Substitutions in a nanobody directed at the regulator AlpA

A tryptophan in a helix toward the target's C-terminus is the most distinctive residue of the site considered here, a largely helical surface that mixes nonpolar and charged side chains. The target is AlpA, a predicted DNA-binding transcriptional regulator from Nitrosomonadales, and the binder is a 118-residue nanobody. All structures are predicted, and every binding outcome is computed from them rather than measured.

Target sequence: MQLNIQTRTTTFLRLPKVREIAGGVASSTIWGWVKAGKFPKPIKLSENCTAWKAADVEAWAQDRIAASQDAEV

Starting nanobody: QVQLQESGGGLVQAGGSLRLSCAASGTPFSTKHMGWYRQAPGKEREFVATILSVGFTFYADSVKGRFTISRDNAKNTVYLQMNSLKPEDTAVYYCAVLDLARMRPNYWGQGTQVTVSS

Predicted starting complex, target first:
């Protein structure tokens, strides 16, 4: 499975978009995963701007997709 | 309730092309991650391609460079363009809505048969 980093240099995703990607989970779930080392850590772009590197979230998603490929209906 | 309807399957000669479509209803499509899976006779269902709501795409190694997944949020539709088809691509192709938090597809279509003759 290939990560598609095709046209962007570095893109940042804010918490609402990160929640959407993760399946609509609560913000507390994202932060719990970060604390447990099960989700990439965010960075501070400015004092009031916390974001995730899109590449880190994409890599996380790739691992979840790989784990799901044998799911039964 | 989410409903998925695949179309575009059929019989094609090796080296040929097909475009599969999957129309979704009953859900806010623009926020959903969509995927294509396939199952050949006597084999387990296997991953083919995924497109996330944000446009990230992922492909199985066996189809990279030949298949392209895309989405049209205005039409609530995901596509699989299949080029340079080989007999080993013969399978029932299923559209799915993925749940990355649960690491599995939540919903499946009924499937569309793709048969590639040598």
């Amino acid at each position: 499975m290939q990560l598609n980093i095709q046209t962007r240099t570095t893109t940042f995703l804010r918490l609402p978009k990160v929640r959407e990607i993760a399946g609509g989970v609560a913000s507390s779930t994202i932060w719990g995963w970060v604390k447990a080392g099960k989700f990439p850590k965010p960075i501070k772009l400015s004092e009031n701007c916390t974001a995730w590197k899109a590449a880190d979230v994409e890599a996380w998603a790739q691992d979840r997709i790989a784990a799901s490929q044998d799911a039964e209906v | 309730q989410v409903q998925l309807q695949e179309s575009g399957g059929g019989l094609v000669q090796a080296g040929g092309s097909l475009r599969l479509s999957c129309a979704a209803s009953g859900t806010p499509f623009s926020t959903k991650h969509m995927g294509w899976y396939r199952q050949a006779p006597g084999k387990e269902r296997e991953f083919v391609a995924t497109i996330l709501s944000v446009g990230f795409t992922f492909y199985a190694d066996s189809v990279k460079g030949r298949f392209t997944i895309s989405r049209d949020n205005a039409k609530n539709t995901v596509y699989l363009q299949m080029n340079s088809l080989k007999p080993e691509d013969t399978a029932v192709y299923y559209c799915a809505v993925l749940d990355l938090a649960r690491m599995r597809p939540n919903y499946w279509g009924q499937g569309t048969q793709v048969t590639v003759s040598s």

Numbering runs sequentially along each chain, not by an antibody scheme. Each substitution is made in the best nanobody so far, called the incumbent. The starting design has no dependable modelled placement on the target.

For p.Phe58Ile in CDR2, the short version is that predicted binding is worse. A branched aliphatic side chain replaces an aromatic ring, but neither design can be placed reliably, so contacts cannot explain the difference. The starting design remains the incumbent.

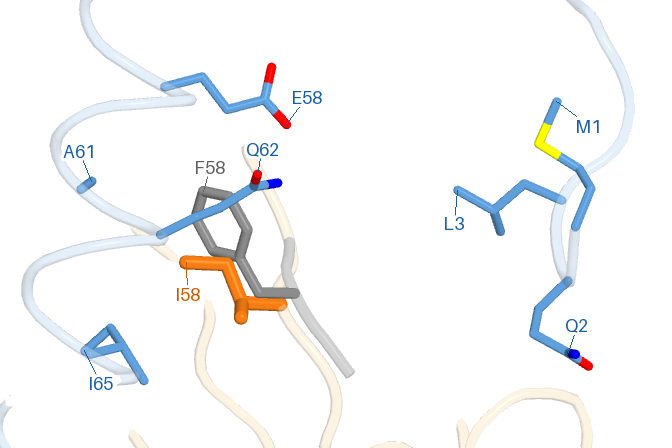
Close-up of p.Phe58Ile, with the old side chain gray, the new one orange and target residues, including Glu58, Gln62 and Ile65, blue. Each close-up shows one of several predicted models, with close polar atoms joined by dashes; the text counts only contacts that most of the models share.

Should p.Asp99Asn be made in CDR3, recognition of the target is predicted to improve. The nanobody now adopts a defined position, with Asn99 against target Gly23. An amide keeps the size of aspartate without its charge, which plausibly eases the approach to the target backbone. This variant becomes the incumbent.

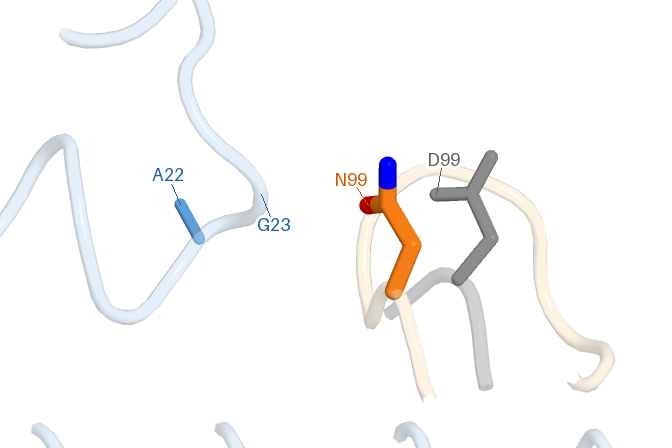
The p.Asp99Asn substitution beside target Ala22 and Gly23.

If p.Asn99Gln is introduced, the computed verdict for binding is severe impairment. Asn99 rests on target Gly23, whereas the glutamine variant has no reliable placement. The amide survives but sits one methylene farther out, suggesting that reach matters as well as neutrality.

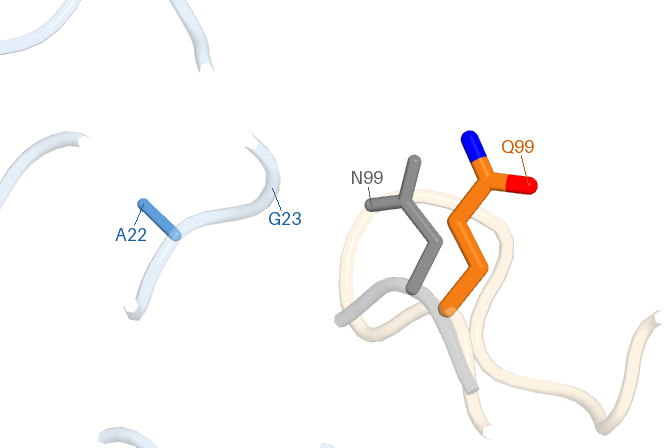
The p.Asn99Gln substitution with target Ala22 and Gly23.

If the binder undergoes p.Leu52Val in CDR2, its complex with the target is expected to form less readily. Leu52 only grazes target Ile21 and Ala61, yet the shorter, beta-branched valine leaves the binding mode uncertain. Leucine may help shape the loop.

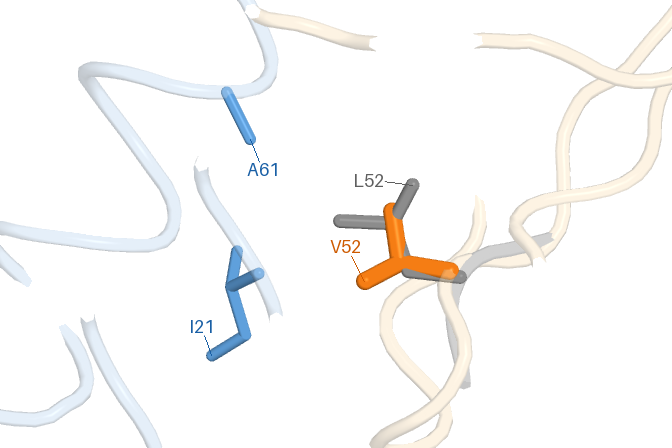
The p.Leu52Val substitution near target Ile21 and Ala61.

In short, p.Phe58Tyr is predicted to make binding much worse. In the incumbent, Phe58 lies against target Glu58, Ala61, Gln62 and Ile65, while the variant gives no convincing complex. Tyrosine adds only a hydroxyl, which may lack room or a hydrogen-bonding partner on this helix face.

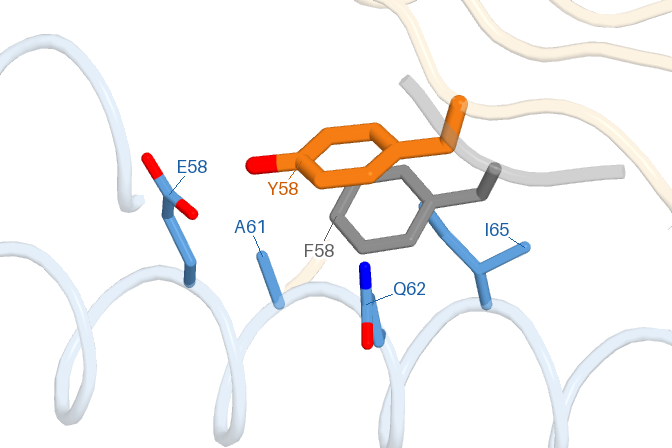
The p.Phe58Tyr substitution with target Glu58, Ala61, Gln62 and Ile65.

Should p.Leu100Phe be made in CDR3, predicted recognition deteriorates sharply. Leu100 sits against target Trp60 and Ala61, and its backbone hydrogen-bonds to target Arg64. No trustworthy arrangement remains with phenylalanine, whose rigid ring is also hydrophobic but probably fits the space poorly.

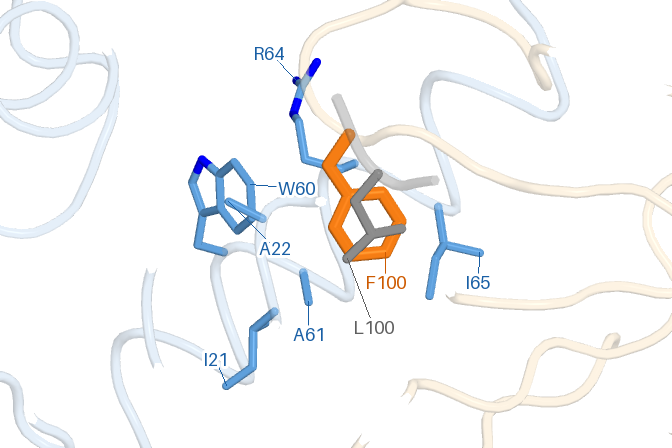
The p.Leu100Phe substitution among target residues including Trp60, Ala61 and Arg64.

With p.Phe56Leu introduced in CDR2, the modelled verdict is a large impairment of binding. Phe56 contacts target Ala54 and Glu58, and the leucine variant cannot be positioned with confidence. The smaller side chain may cover too little of this surface.

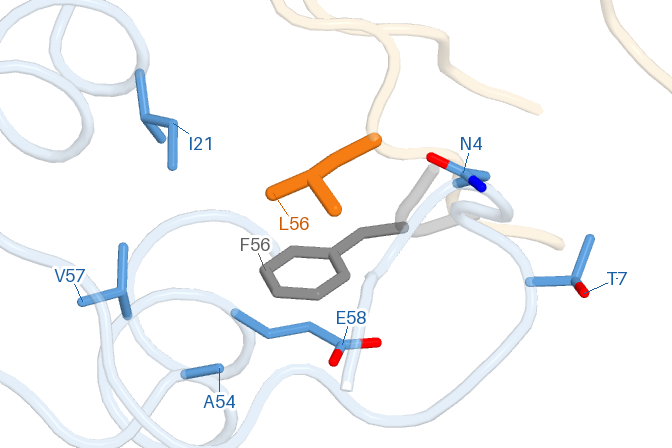
The p.Phe56Leu substitution near target Ile21, Ala54, Val57 and Glu58.

If the binder undergoes p.Leu52Pro, the complex is predicted to form far less readily. The light contact of Leu52 with target Ile21 and Ala61 gives way to an unresolved binding mode. Proline restricts the backbone and removes its amide hydrogen, either of which could distort CDR2.

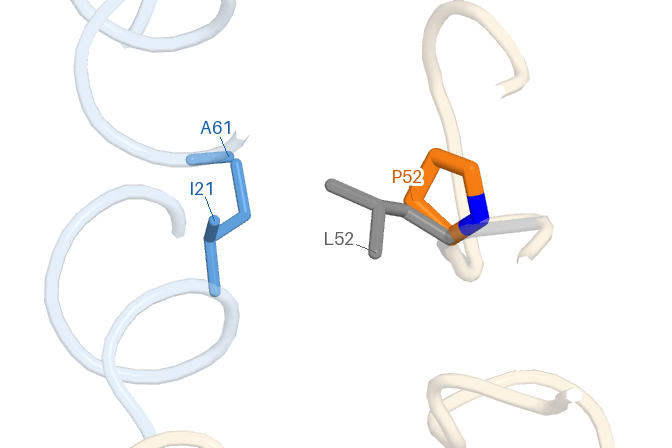
The p.Leu52Pro variant laid onto the incumbent's pose, with target Ile21 and Ala61.

The short version for p.Asn99Arg is that predicted binding is much weaker. A long, positively charged side chain replaces the compact amide at target Gly23, and no credible placement results. Alongside aspartate and glutamine, this points to a position suited to something both short and neutral.

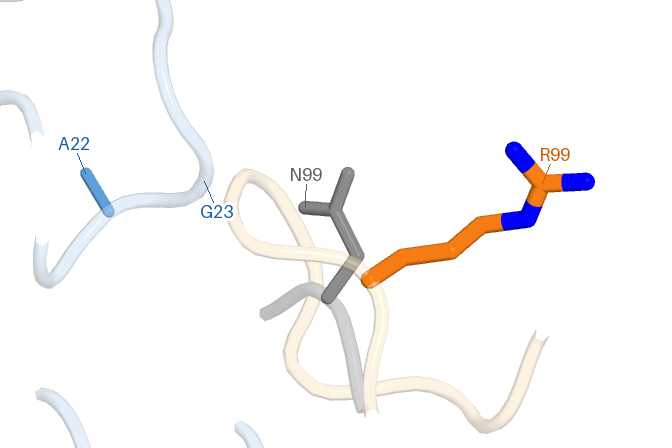
The p.Asn99Arg variant superposed on the incumbent's pose, with target Ala22 and Gly23.

Should p.Leu100Trp be made, recognition is expected to deteriorate greatly. Where leucine fits against target Trp60 and Ala61, the bulky indole yields no settled complex. As with phenylalanine, crowding may push the binder backbone away from target Arg64.

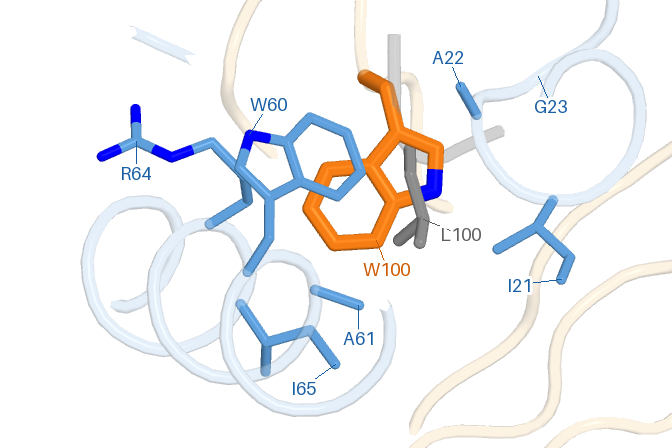
The p.Leu100Trp substitution with target Ile21, Trp60, Ala61 and Arg64.

If p.Leu52Tyr is introduced, the predicted verdict for binding is heavy impairment. A large phenolic ring replaces the leucine that brushes target Ile21 and Ala61, and the placement becomes unreliable. Valine, proline and tyrosine all rank below leucine, implying a shape requirement that its sparse contacts do not reveal.

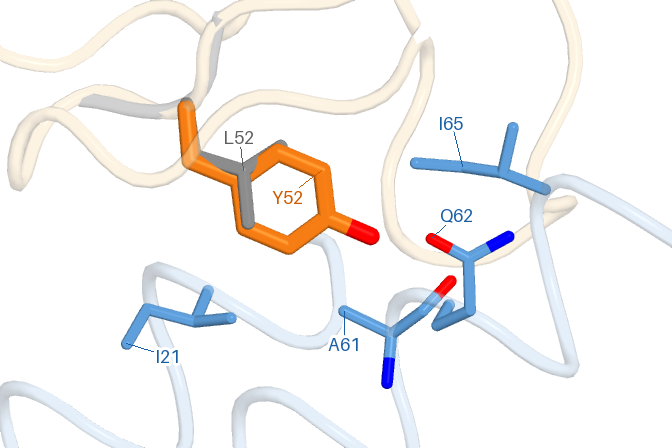
The p.Leu52Tyr variant laid onto the incumbent's pose, with target Ile21, Ala61, Gln62 and Ile65.

If the binder undergoes p.Ser53Thr in CDR2, the modelled complex forms less readily. Threonine preserves the hydrogen bond that serine makes to target Glu20. Elsewhere, binder Thr31 loses contact with Glu20, while binder Arg104 gains a salt bridge to target Glu72. The added methyl group may shift the fit at a cost that the new ion pair does not repay.

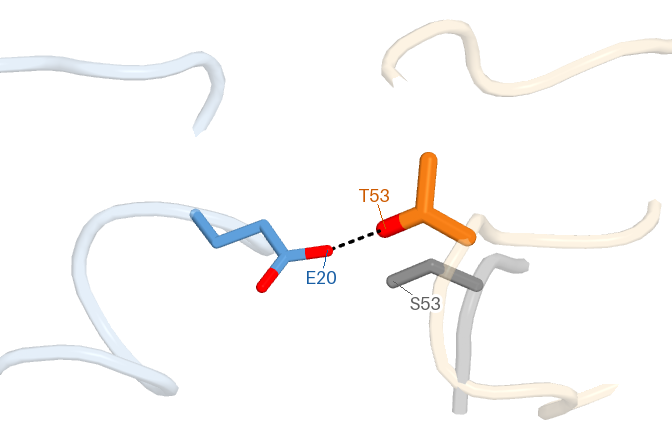
The p.Ser53Thr substitution beside target Glu20.

Put briefly, p.Leu100Ile is expected to make binding far worse. Leucine's contacts with target Trp60, Ala61 and Arg64 are replaced by an ill-defined complex. Because the two residues are isomers, bulk alone cannot explain the results at this position, and leucine's particular shape appears to matter.

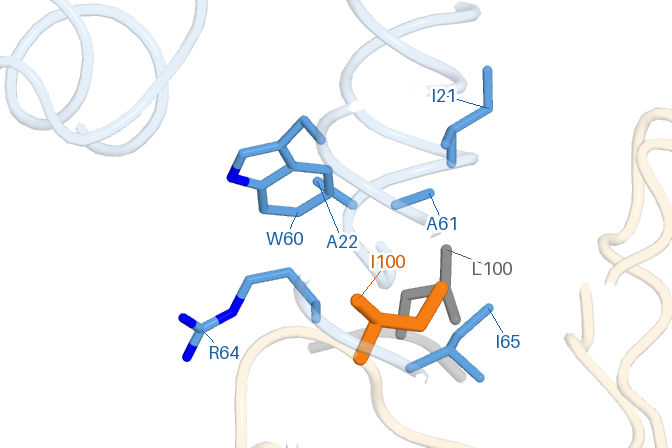
The p.Leu100Ile substitution near target Trp60, Ala61, Arg64 and Ile65.

Should p.Met103Pro be made in CDR3, predicted recognition improves. Met103 lies against target Arg64 and Ala67, whereas proline only skims target Ser68 and Ala71. Binder Leu100, however, now also packs against Arg64. Proline may stiffen the loop in a useful conformation or free space around that arginine. The variant becomes the incumbent, carrying p.Asp99Asn/p.Met103Pro.

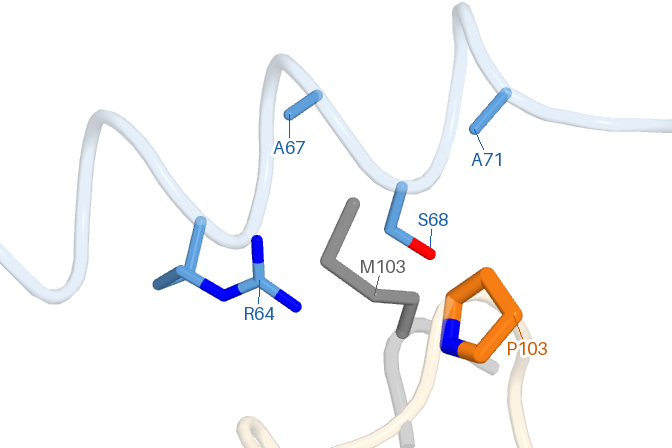
The p.Met103Pro substitution with target Arg64, Ala67, Ser68 and Ala71.

If p.Pro105Gln is introduced in CDR3, the computed verdict for binding is major impairment. Pro105 has a glancing contact with target Ser68, and glutamine finds no consistent partner. Binder Ala101 gains contact with target Trp33, and binder Pro103 settles against Ser68, but Ala101 loses its backbone-to-backbone hydrogen bond with target Ala22. Pro105 may therefore act mainly by holding the loop in register.

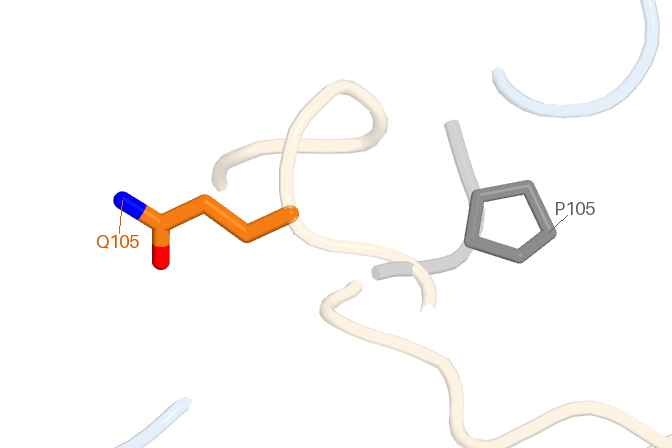
The p.Pro105Gln substitution, with the incumbent laid onto the variant's pose and no target residue near enough to draw.

If the binder undergoes p.Phe56Trp, its complex is expected to form more readily. In the current incumbent, Phe56 contacts target Leu3 and Glu58, while tryptophan spans target Leu13, Ile21, Ala54, Val57 and Glu58. Binder Ala101 also gains contact with target Trp33, although binder Phe58 loses target Ala61. The order of tryptophan over phenylalanine over leucine suggests that this mostly nonpolar patch rewards a broad ring. The substitution is carried forward.

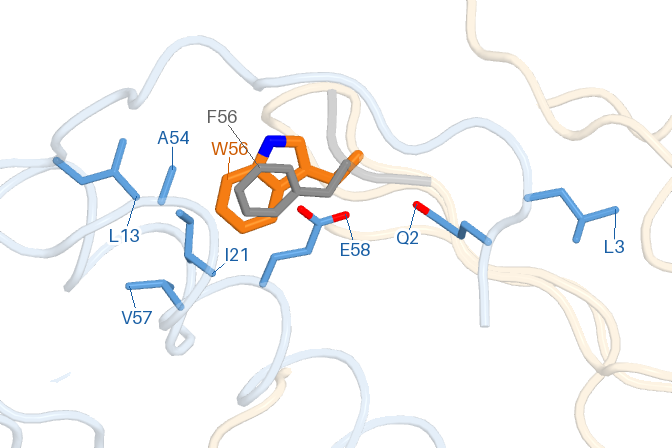
The p.Phe56Trp substitution among target Leu13, Ile21, Ala54, Val57 and Glu58.

For p.Phe58Arg, the short version is that modelled binding is much poorer. Arginine keeps contact with target Gln62 and Ile65 and hydrogen-bonds to Gln62, as the backbone of binder Thr57 now does too. However, contact with target Glu58 disappears, along with the hydrogen bond from binder Ser53 to target Glu20. Taken with isoleucine and tyrosine, the result suggests that a plain phenyl ring suits this helix better. The incumbent is retained.

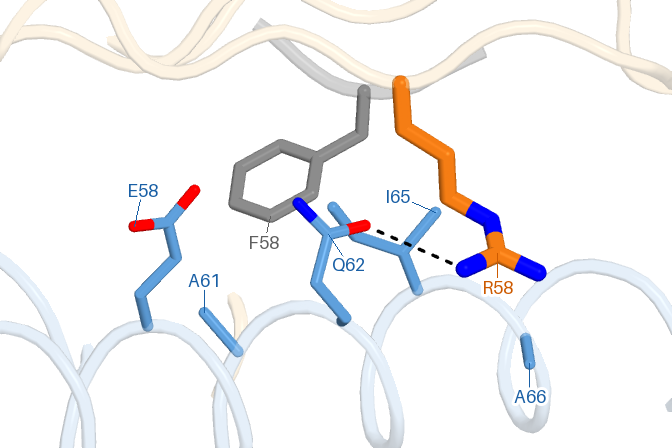
The p.Phe58Arg substitution with target Glu58, Gln62 and Ile65.

The best design overall carries p.Phe56Trp/p.Asp99Asn/p.Met103Pro. Its predicted binding is far better than that of the starting nanobody, although the interface is modelled with only moderate confidence.

Final sequence: QVQLQESGGGLVQAGGSLRLSCAASGTPFSTKHMGWYRQAPGKEREFVATILSVGWTFYADSVKGRFTISRDNAKNTVYLQMNSLKPEDTAVYYCAVLNLARPRPNYWGQGTQVTVSS

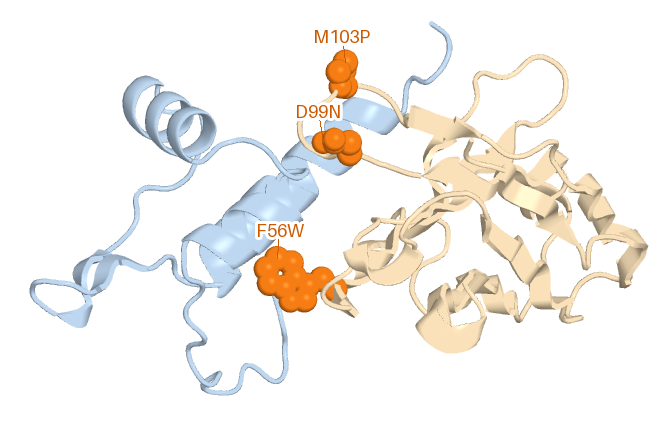
The whole final complex, with the target pale blue, the binder pale orange and side chains that differ from the start as orange spheres.

Against this target, the predictions favor closely fitted hydrophobic side chains at binder positions 56, 58 and 100. Position 56 does best with tryptophan over the patch around target Leu13, Ile21 and Val57. Position 58 prefers phenylalanine along target Glu58, Gln62 and Ile65, and position 100 prefers leucine against target Trp60, Ala61 and Arg64.

Around these, the predictions favor compact hydrogen-bonding residues. In the final model, binder Asn99 bonds to the backbone of target Gly23, binder Ser53 to target Glu20, and the backbone of binder Ala101 to that of target Ala22. The binder's Leu52, Pro103 and Pro105 are preferred despite little direct contact, probably for loop shape. Untested positions also take part: binder His33 and Val54 meet target Ile21, framework Phe47 and Thr50 cover target Ile65, and framework Tyr37 hydrogen-bonds to target Ser68.

The predictions disfavor charge or extra length at binder position 99, aromatic rings or beta-branching at 100, a smaller side chain at 56 and an added methyl at 53. They likewise disfavor every replacement tried for binder Leu52, Phe58 and Pro105, and suggest avoiding new contacts that come at the expense of the hydrogen bonds to target Glu20 and Ala22.